# Fitting a helical minibinder to a bacterial exonuclease domain

A tryptophan, with its broad double ring, was the most distinctive residue at this site on a bacterial exonuclease domain-containing protein. Other aromatic residues shared the surface with acidic and basic side chains. The binder was a 64-residue miniprotein with three helices.

Target sequence: MIATIDFETTGFKAGKDEVLQVSIIDEEFNTLLNAYCRPNNKDSWEDAQRIHGITPQKVKACCPFSCYVQAVTEILNKADNVIAYNADFENGFLKAYGIYIDPGKWIDPMVIFARIYGEYDSYHDSYKWQKLSKCADYYGYKFKAHDSLEDAKATLYCYKKMEEGREKEC

Starting binder: MDPLAERVVDDFAAENFTEAGDPSGTDLYDFVADYFREYRRRVGGTPEIYRAAYREILRLFLRL

Backbone model:
Amino acid sequence: MIATIDFETTGFKAGKDEVLQVSIIDEEFNTLLNAYCRPNNKDSWEDAQRIHGITPQKVKACCPFSCYVQAVTEILNKADNVIAYNADFENGFLKAYGIYIDPGKWIDPMVIFARIYGEYDSYHDSYKWQKLSKCADYYGYKFKAHDSLEDAKATLYCYKKMEEGREKEC
Amino acid sequence: MDPLAERVVDDFAAENFTEAGDPSGTDLYDFVADYFREYRRRVGGTPEIYRAAYREILRLFLRL
């Protein structure tokens, strides 16, 4: 089984910021988990809210992400691979909640797509990372960004297209 | 990461979260490079410090 995971959060800093939404899908686009979470240590996150639209009121009655740690651990341990767009971000938050995923399971379509898109960054001597929305546009996938379920689906779709292209070249 | 590089990342995020998170009509790579040019002129630091901060900012803001 291949799982795709995405978070919406109060901010960037694993261990300081907290999960507001968690979504996990399987390789057939079935929803395994899609939950909103109330942060324990934050009352507001206006900058992040402007991006993903998740308000304090929306999550007020929800369980904290800690309620889902066992379920997330069970799903991701069963997976042979775990897909995330910018996987270091998701892995950082997982680690902050005590969830440790075998490093060999991770697949990061952002890294794969950077080489496919091919825009070179001479400052870092590497290919530029591209936003998920640009990756989705490249493969003709329309979605509403900044919802973790929709972002997970877009990520999986793009990864499947990348794999289709690679197989045809063989 | 070098403490100055961490400071540059934190200052960037505090000052530019919304603009960098939705830089329609502006390449995020160019936006950060322009910010660093001004910041480095004011504060100093080595190219390696700014290279590390640049990579970290791009990683964080492309998530948005």

All structures and outcomes here were predicted by computer rather than measured, and real binding may differ. Each round applied several edits together to the running best binder, so no edit was tested alone. The starting design had no reliable placement on the target.

## The end of helix 3

Round 1 made Leu60Ala/Arg63Lys, and predicted binding was stronger. The binder now took a defined position. Its Lys63 formed salt bridges with target Asp6 and Glu90, hydrogen-bonded to the backbone of target Tyr85 and lay against target Phe89. Binder Ala60 rested on target Phe12. Lysine's compact charged tip may have suited this acidic spot better than arginine's broad one. Both edits were carried forward.

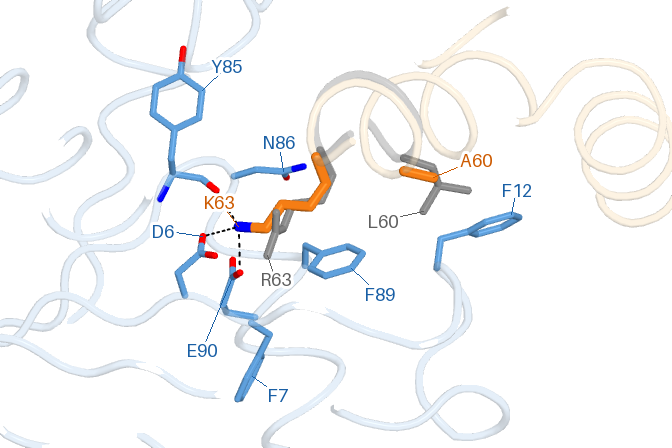
Arg63Lys/Leu60Ala, with old side chains in gray, new ones in orange, and target residues including Asp6, Phe12 and Glu90 in blue. Here and below, any dashes link polar atoms that lie close in one sampled model; some don't hold up in repeat predictions, and the text doesn't count them.

## Around target Trp129 and the flanks of the site

In round 2, Ala13Leu/Tyr29Met/Arg59Ala was expected to hurt binding greatly. Binder Arg59 had paired with target Asp88, hydrogen-bonded to target Asn86 and leaned on target Trp129. Binder Tyr29 had bonded to that tryptophan's backbone, and binder Ala13 had touched target Phe12. The variant could not be placed reliably, perhaps because methionine and alanine could not supply those polar bonds.

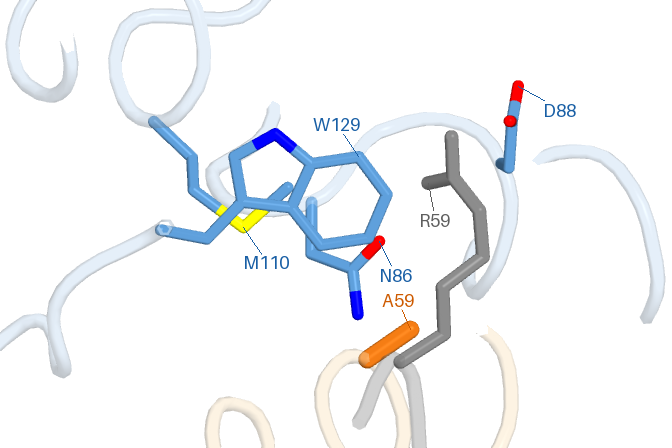
Arg59Ala beside target Asn86, Asp88, Met110 and Trp129.

Round 3 tried Asp10Ala/Arg51Met/Leu62Lys, and predicted binding was much weaker. The edits removed binder Asp10's salt bridge to target Lys13 and the arginine that had bonded to the backbone of target Tyr123. They also put a positive charge where binder Leu62 had lain against target Trp129 and Lys131. With no dependable arrangement to inspect, any of these could have been responsible.

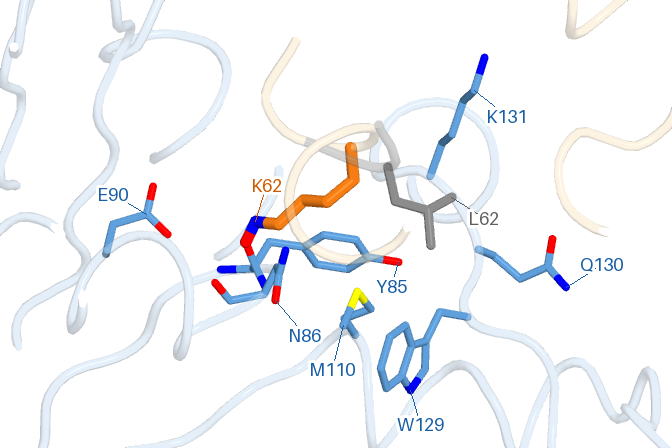
Leu62Lys among target residues including Met110, Trp129 and Lys131.

Thr18Asp/Tyr29Glu/Arg51Asp, in round 4, was predicted to diminish binding. Binder Thr18 had only grazed the target, but binder Tyr29 had lain against target Asp121 and Lys128, and binder Arg51 against target Tyr123. The new placement was uncertain. Trading an aromatic ring for a negative charge beside target Asp121 was one plausible cost.

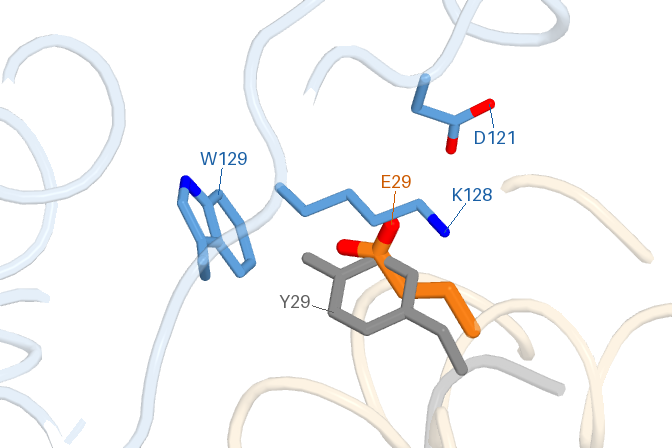
Tyr29Glu with target Asp121, Lys128 and Trp129.

Round 5 brought Thr18His/Leu62Asn/Leu64Ile, and predicted binding was weaker. Binder Leu62 had covered part of target Trp129, while the terminal Leu64 had touched target Ile51 and bonded through its backbone to target His146. The variant found no clear position, so its contacts could not show which edit mattered.

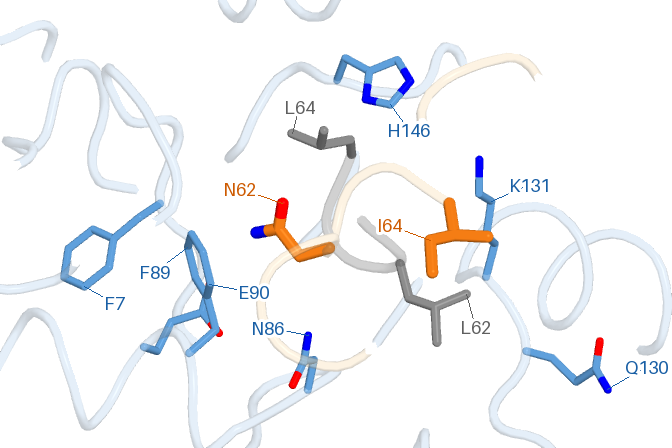
Leu62Asn/Leu64Ile laid onto the earlier design's pose, near target residues including Asn86, Lys131 and His146.

## The binder's loop and tail

Round 6 combined Ala13Ile/Pro23Leu/Leu62Asn, which was predicted to boost binding. Binder Ile13 kept alanine's contact with target Phe12. Binder Asn62 stayed on target Trp129 but left target Lys131, which now hydrogen-bonded to the backbone of binder Leu23 and touched binder Ser24. Proline had only brushed that lysine, and removing its rigid ring may have let the loop settle closer.

Binder Thr26 also gained hydrogen bonds to target Glu119 and Lys128, although binder Val9 left target Phe12 and binder Phe17 left target Ala48. This variant became the running best. Leu62Asn had now appeared in both a losing and a winning combination, a warning against judging one edit by its group.

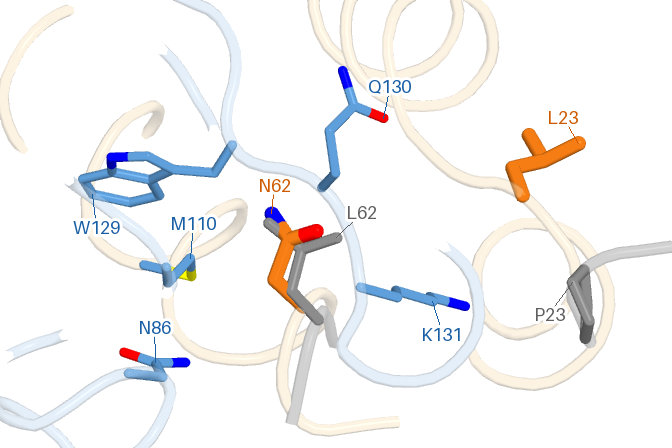
Leu62Asn/Pro23Leu near target residues including Trp129, Gln130 and Lys131.

With Tyr54Trp/Asn62Glu/Leu64Gln in round 7, predicted binding was weaker. Binder Trp54 hydrogen-bonded to target His124 but gave up tyrosine's contact with target Tyr123. Binder Glu62 reached the backbone of target Lys131, and binder Gln64 kept leucine's partners. Elsewhere, binder Arg55 left target Trp129, and binder Lys63 lost its bond to target Tyr85. The added hydrogen bonds apparently did not repay these losses.

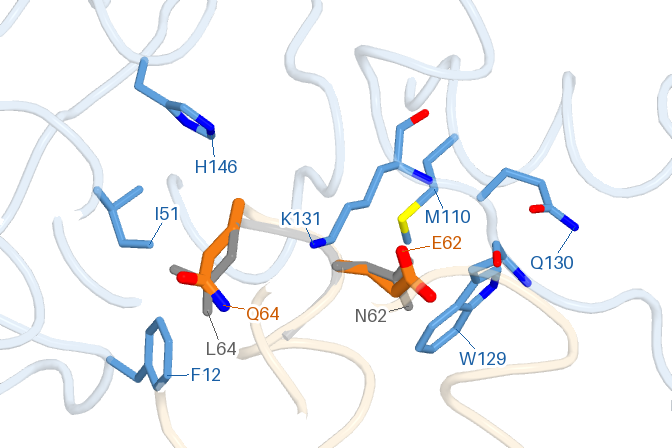
Asn62Glu/Leu64Gln with target residues including Phe12, Ile51, Trp129 and Lys131.

Round 8, Leu23Asp/Leu58Trp/Leu64Arg, was expected to hurt badly. No trustworthy complex emerged. Binder Leu58 had sat against target Trp129, where a second tryptophan may have been too bulky. Arginine also brought charge to where binder Leu64 had met the nonpolar target Phe12 and Ile51.

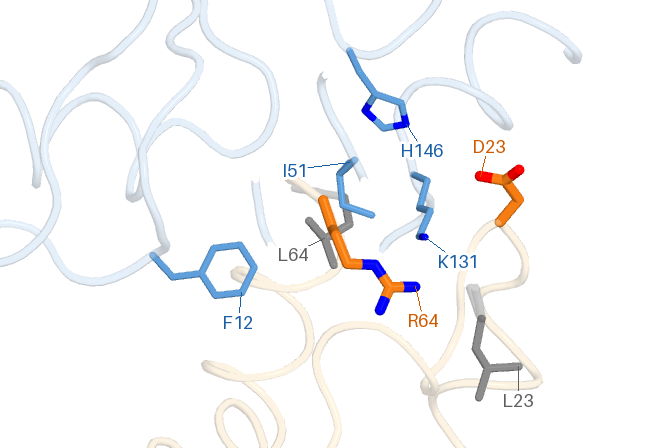
Leu64Arg/Leu23Asp with target Phe12, Ile51, Lys131 and His146.

Leu23Phe/Leu58Asp/Leu64Tyr followed in round 9 and was predicted to diminish binding sharply. The binder's position was again unresolved. Aspartate was probably a poor substitute for leucine against target Trp129, since burying a charge is costly, and tyrosine may have crowded the space by target Phe12 and Ile51.

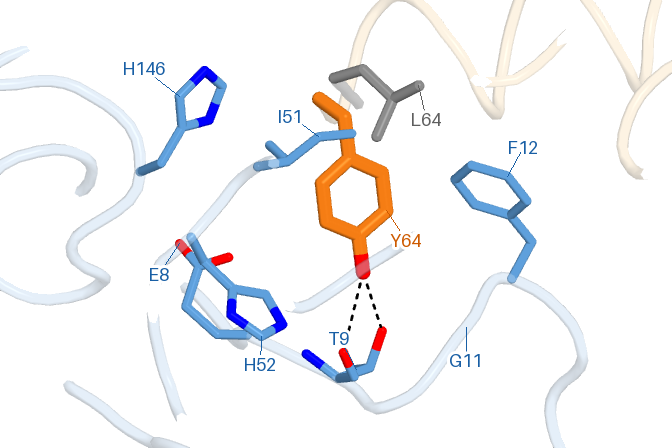
Leu64Tyr among target residues including Phe12, Ile51 and His146.

Round 10 made Ser24Glu/Thr26Asp/Lys63Ile, and predicted binding was far weaker. Isoleucine could not replace lysine's salt bridges to target Asp6 and Glu90. Aspartate, meanwhile, put a like charge where binder Thr26 had bonded to target Glu119. Either could explain why the variant lacked a settled placement.

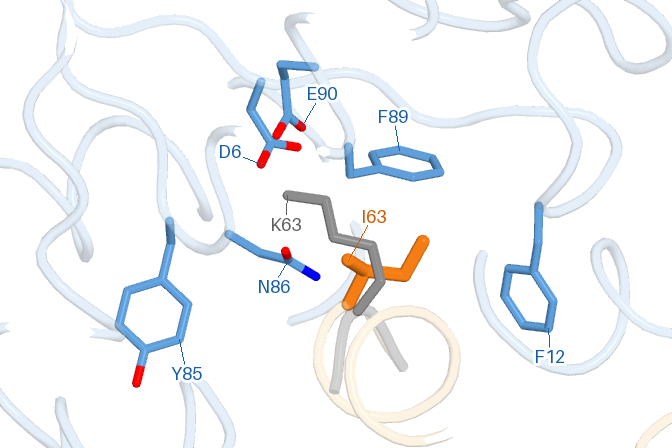
Lys63Ile facing target residues including Asp6, Tyr85 and Glu90.

## Helix 1 and target Asp47, Arg50 and Phe12

In round 11, Thr18Asn/Phe36Val/Ala60Leu was expected to help greatly. Binder Thr18 had held no steady contact, whereas Asn18 hydrogen-bonded to target Asp47 and Arg50. An amide both donates and accepts hydrogen bonds, which likely suited this acid and base pair. Binder Val36 just reached target Tyr123, and the restored Leu60 offered target Phe12 a larger nonpolar partner than alanine.

Binder Tyr54 also gained a hydrogen bond to target Asp121, and binder Lys63 settled against target Asn86. All three edits entered the running best. Leucine's return at position 60 suggested that lysine had driven the gain in round 1.

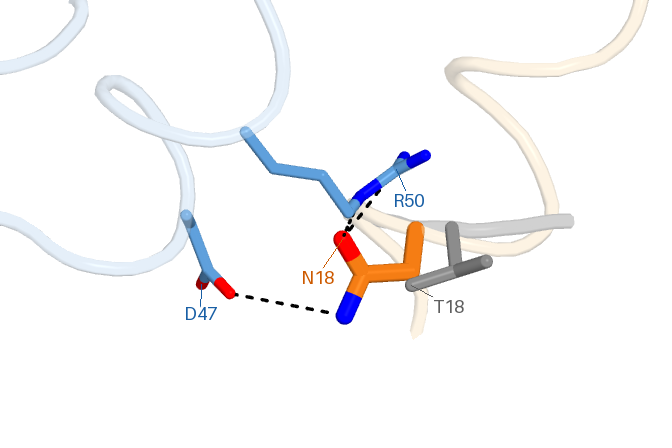
Thr18Asn beside target Asp47 and Arg50.

Round 12 tried Phe17Leu/Leu23Tyr/Arg55Leu, and predicted binding was much weaker. Binder Leu17 kept target Phe12 and Asp47 but fell short of target Ile51, and binder Asn18 lost its bond to target Asp47. Binder positions 21, 23 and 24 all let go of target Lys131. Binder Leu55 retained arginine's partners, so the damage seemed to lie in helix 1 and the loop, outweighing new contacts at target Tyr123 and His124.

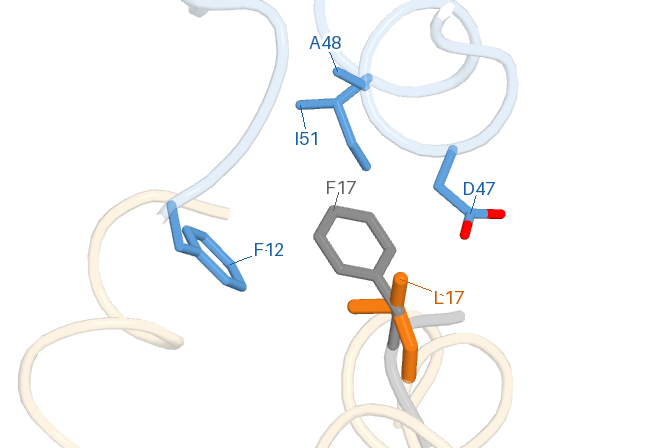
Phe17Leu with target Phe12, Asp47, Ala48 and Ile51.

## Along the face of helix 3

Val36Ile/Arg51Tyr/Lys63Ile, in round 13, was predicted to diminish binding greatly. Binder Ile36 still only skimmed target Tyr123, and binder Tyr51 added contact with target His124. Binder Ile63 nestled against target Phe12, Asn86 and Phe89, but the salt bridges to target Asp6 and Glu90 were gone, as was binder Asn18's bond to target Asp47. Nonpolar contact seemed a poor exchange for charge pairing.

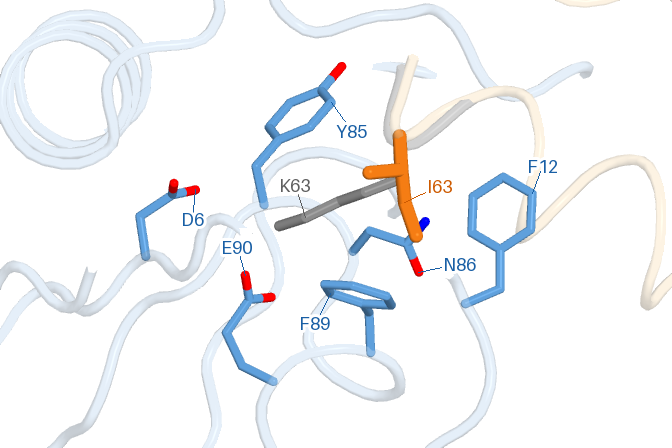
Lys63Ile among target residues including Asp6, Phe12, Phe89 and Glu90.

Round 14 paired Thr26Glu/Arg59Tyr, which was expected to hurt. Binder Tyr59 kept arginine's partners, added contact with target Met110 and bonded to the backbone of target Asp88. Binder Glu26 lost threonine's hydrogen bond to target Lys128. That loss, or the missing positive charge near target Asp88, may have been responsible, but the contacts gave no clear explanation.

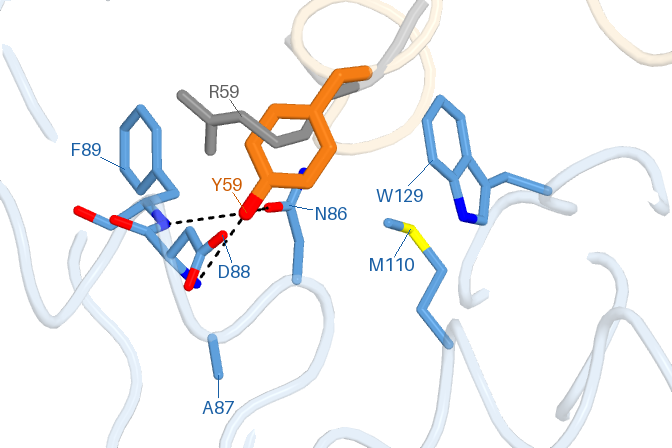
Arg59Tyr with target residues including Asn86, Asp88, Met110 and Trp129.

After Asn18Ser/Val36Leu/Leu58Arg in round 15, predicted binding was far weaker. Binder Arg58 stayed on target Trp129 and formed a salt bridge with target Asp121, but binder Tyr54 lost that same aspartate and binder Arg55 left target His124. The shorter Ser18 lost asparagine's hydrogen bonds, and binder Leu36 made no lasting contact. The new salt bridge may simply have displaced an existing partnership.

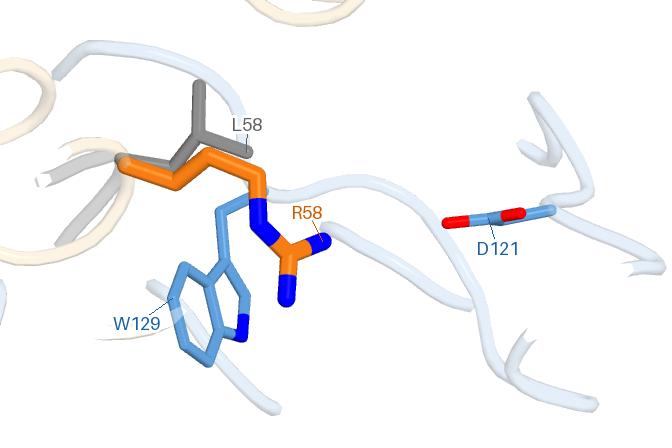
Leu58Arg beside target Asp121 and Trp129.

Round 16 introduced Tyr29Leu/Arg55Tyr/Leu64Trp and was expected to hurt severely. The binder could no longer be positioned with confidence. Leucine lacked the hydroxyl to bond to the backbone of target Trp129. Rigid rings may also have fitted poorly where binder Arg55 had lain along target His124 and Trp129, and binder Leu64 against target Phe12 and Ile51.

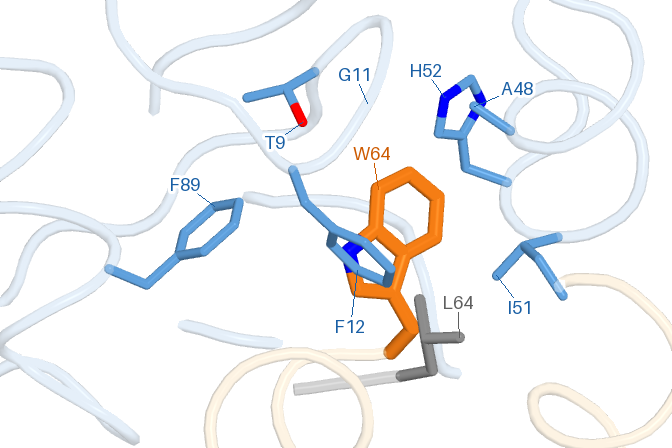
Leu64Trp among target residues including Phe12, Ile51 and Phe89.

In round 17, Ser24Glu/Tyr54Thr/Leu60Phe was predicted to diminish binding steeply. Binder Glu24 added contact with target Lys134, but binder Thr54 could not match tyrosine's reach to target Asp121. Binder Phe60 stayed on target Phe12 while binder Phe17 and Phe61 lost it, suggesting that the larger ring displaced its neighbours. Binder Asn18 also lost its bond to target Asp47. Gains elsewhere, including a salt bridge from binder Arg59 to target Asp88, did not compensate.

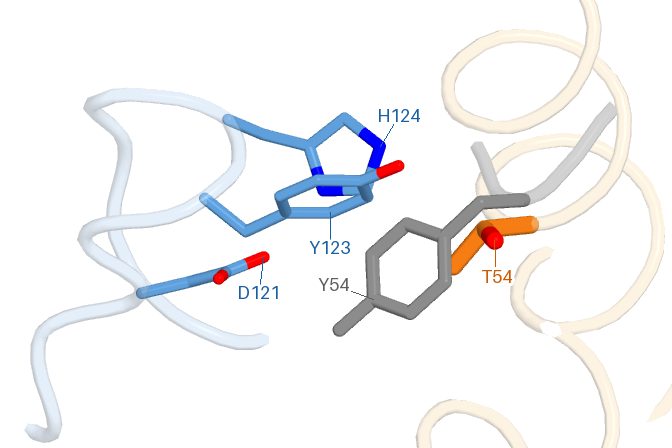
Tyr54Thr with target Asp121, Tyr123 and His124.

## The whole interface

The overall best was the round 11 design, with far stronger predicted binding than the start. It differed from the start by Ala13Ile/Thr18Asn/Pro23Leu/Phe36Val/Leu62Asn/Arg63Lys.

Final binder: MDPLAERVVDDFIAENFNEAGDLSGTDLYDFVADYVREYRRRVGGTPEIYRAAYREILRLFNKL

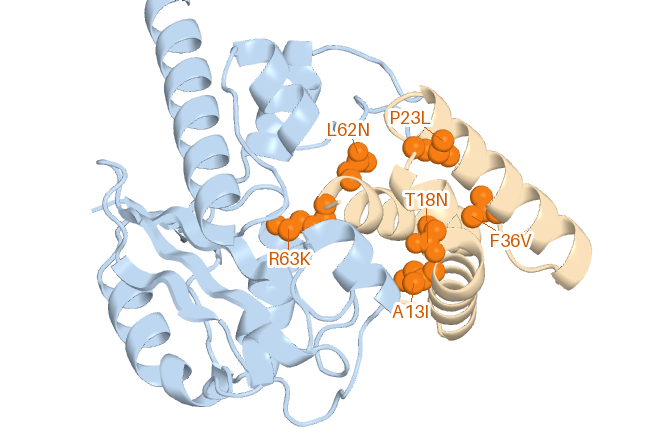
The final complex, with the target in pale blue, the binder in pale orange and side chains that differ from the start as orange spheres.

The predictions favored a binder that surrounded the target's aromatic rings and matched the polar groups nearby. Target Trp129 was met by binder Tyr29, Arg55, Leu58, Arg59 and Asn62. Target Phe12 took a nonpolar cluster of binder Ile13, Phe17, Leu60, Phe61 and Leu64.

The favored polar partners were lysine at binder position 63 for target Asp6 and Glu90, asparagine at 18 for target Asp47 and Arg50, tyrosine at 54 for target Asp121, and threonine at 26 for target Lys128. The preferred loop lacked proline at 23 and offered its backbone to target Lys131.

Although the edits were tested only in groups, the predictions argued against a nonpolar residue at binder position 63, charged or aromatic replacements for the leucines at 58 and 64, acids at 26, and loss of the tyrosines at 29 and 54. They favored new contacts that left these central ones in place.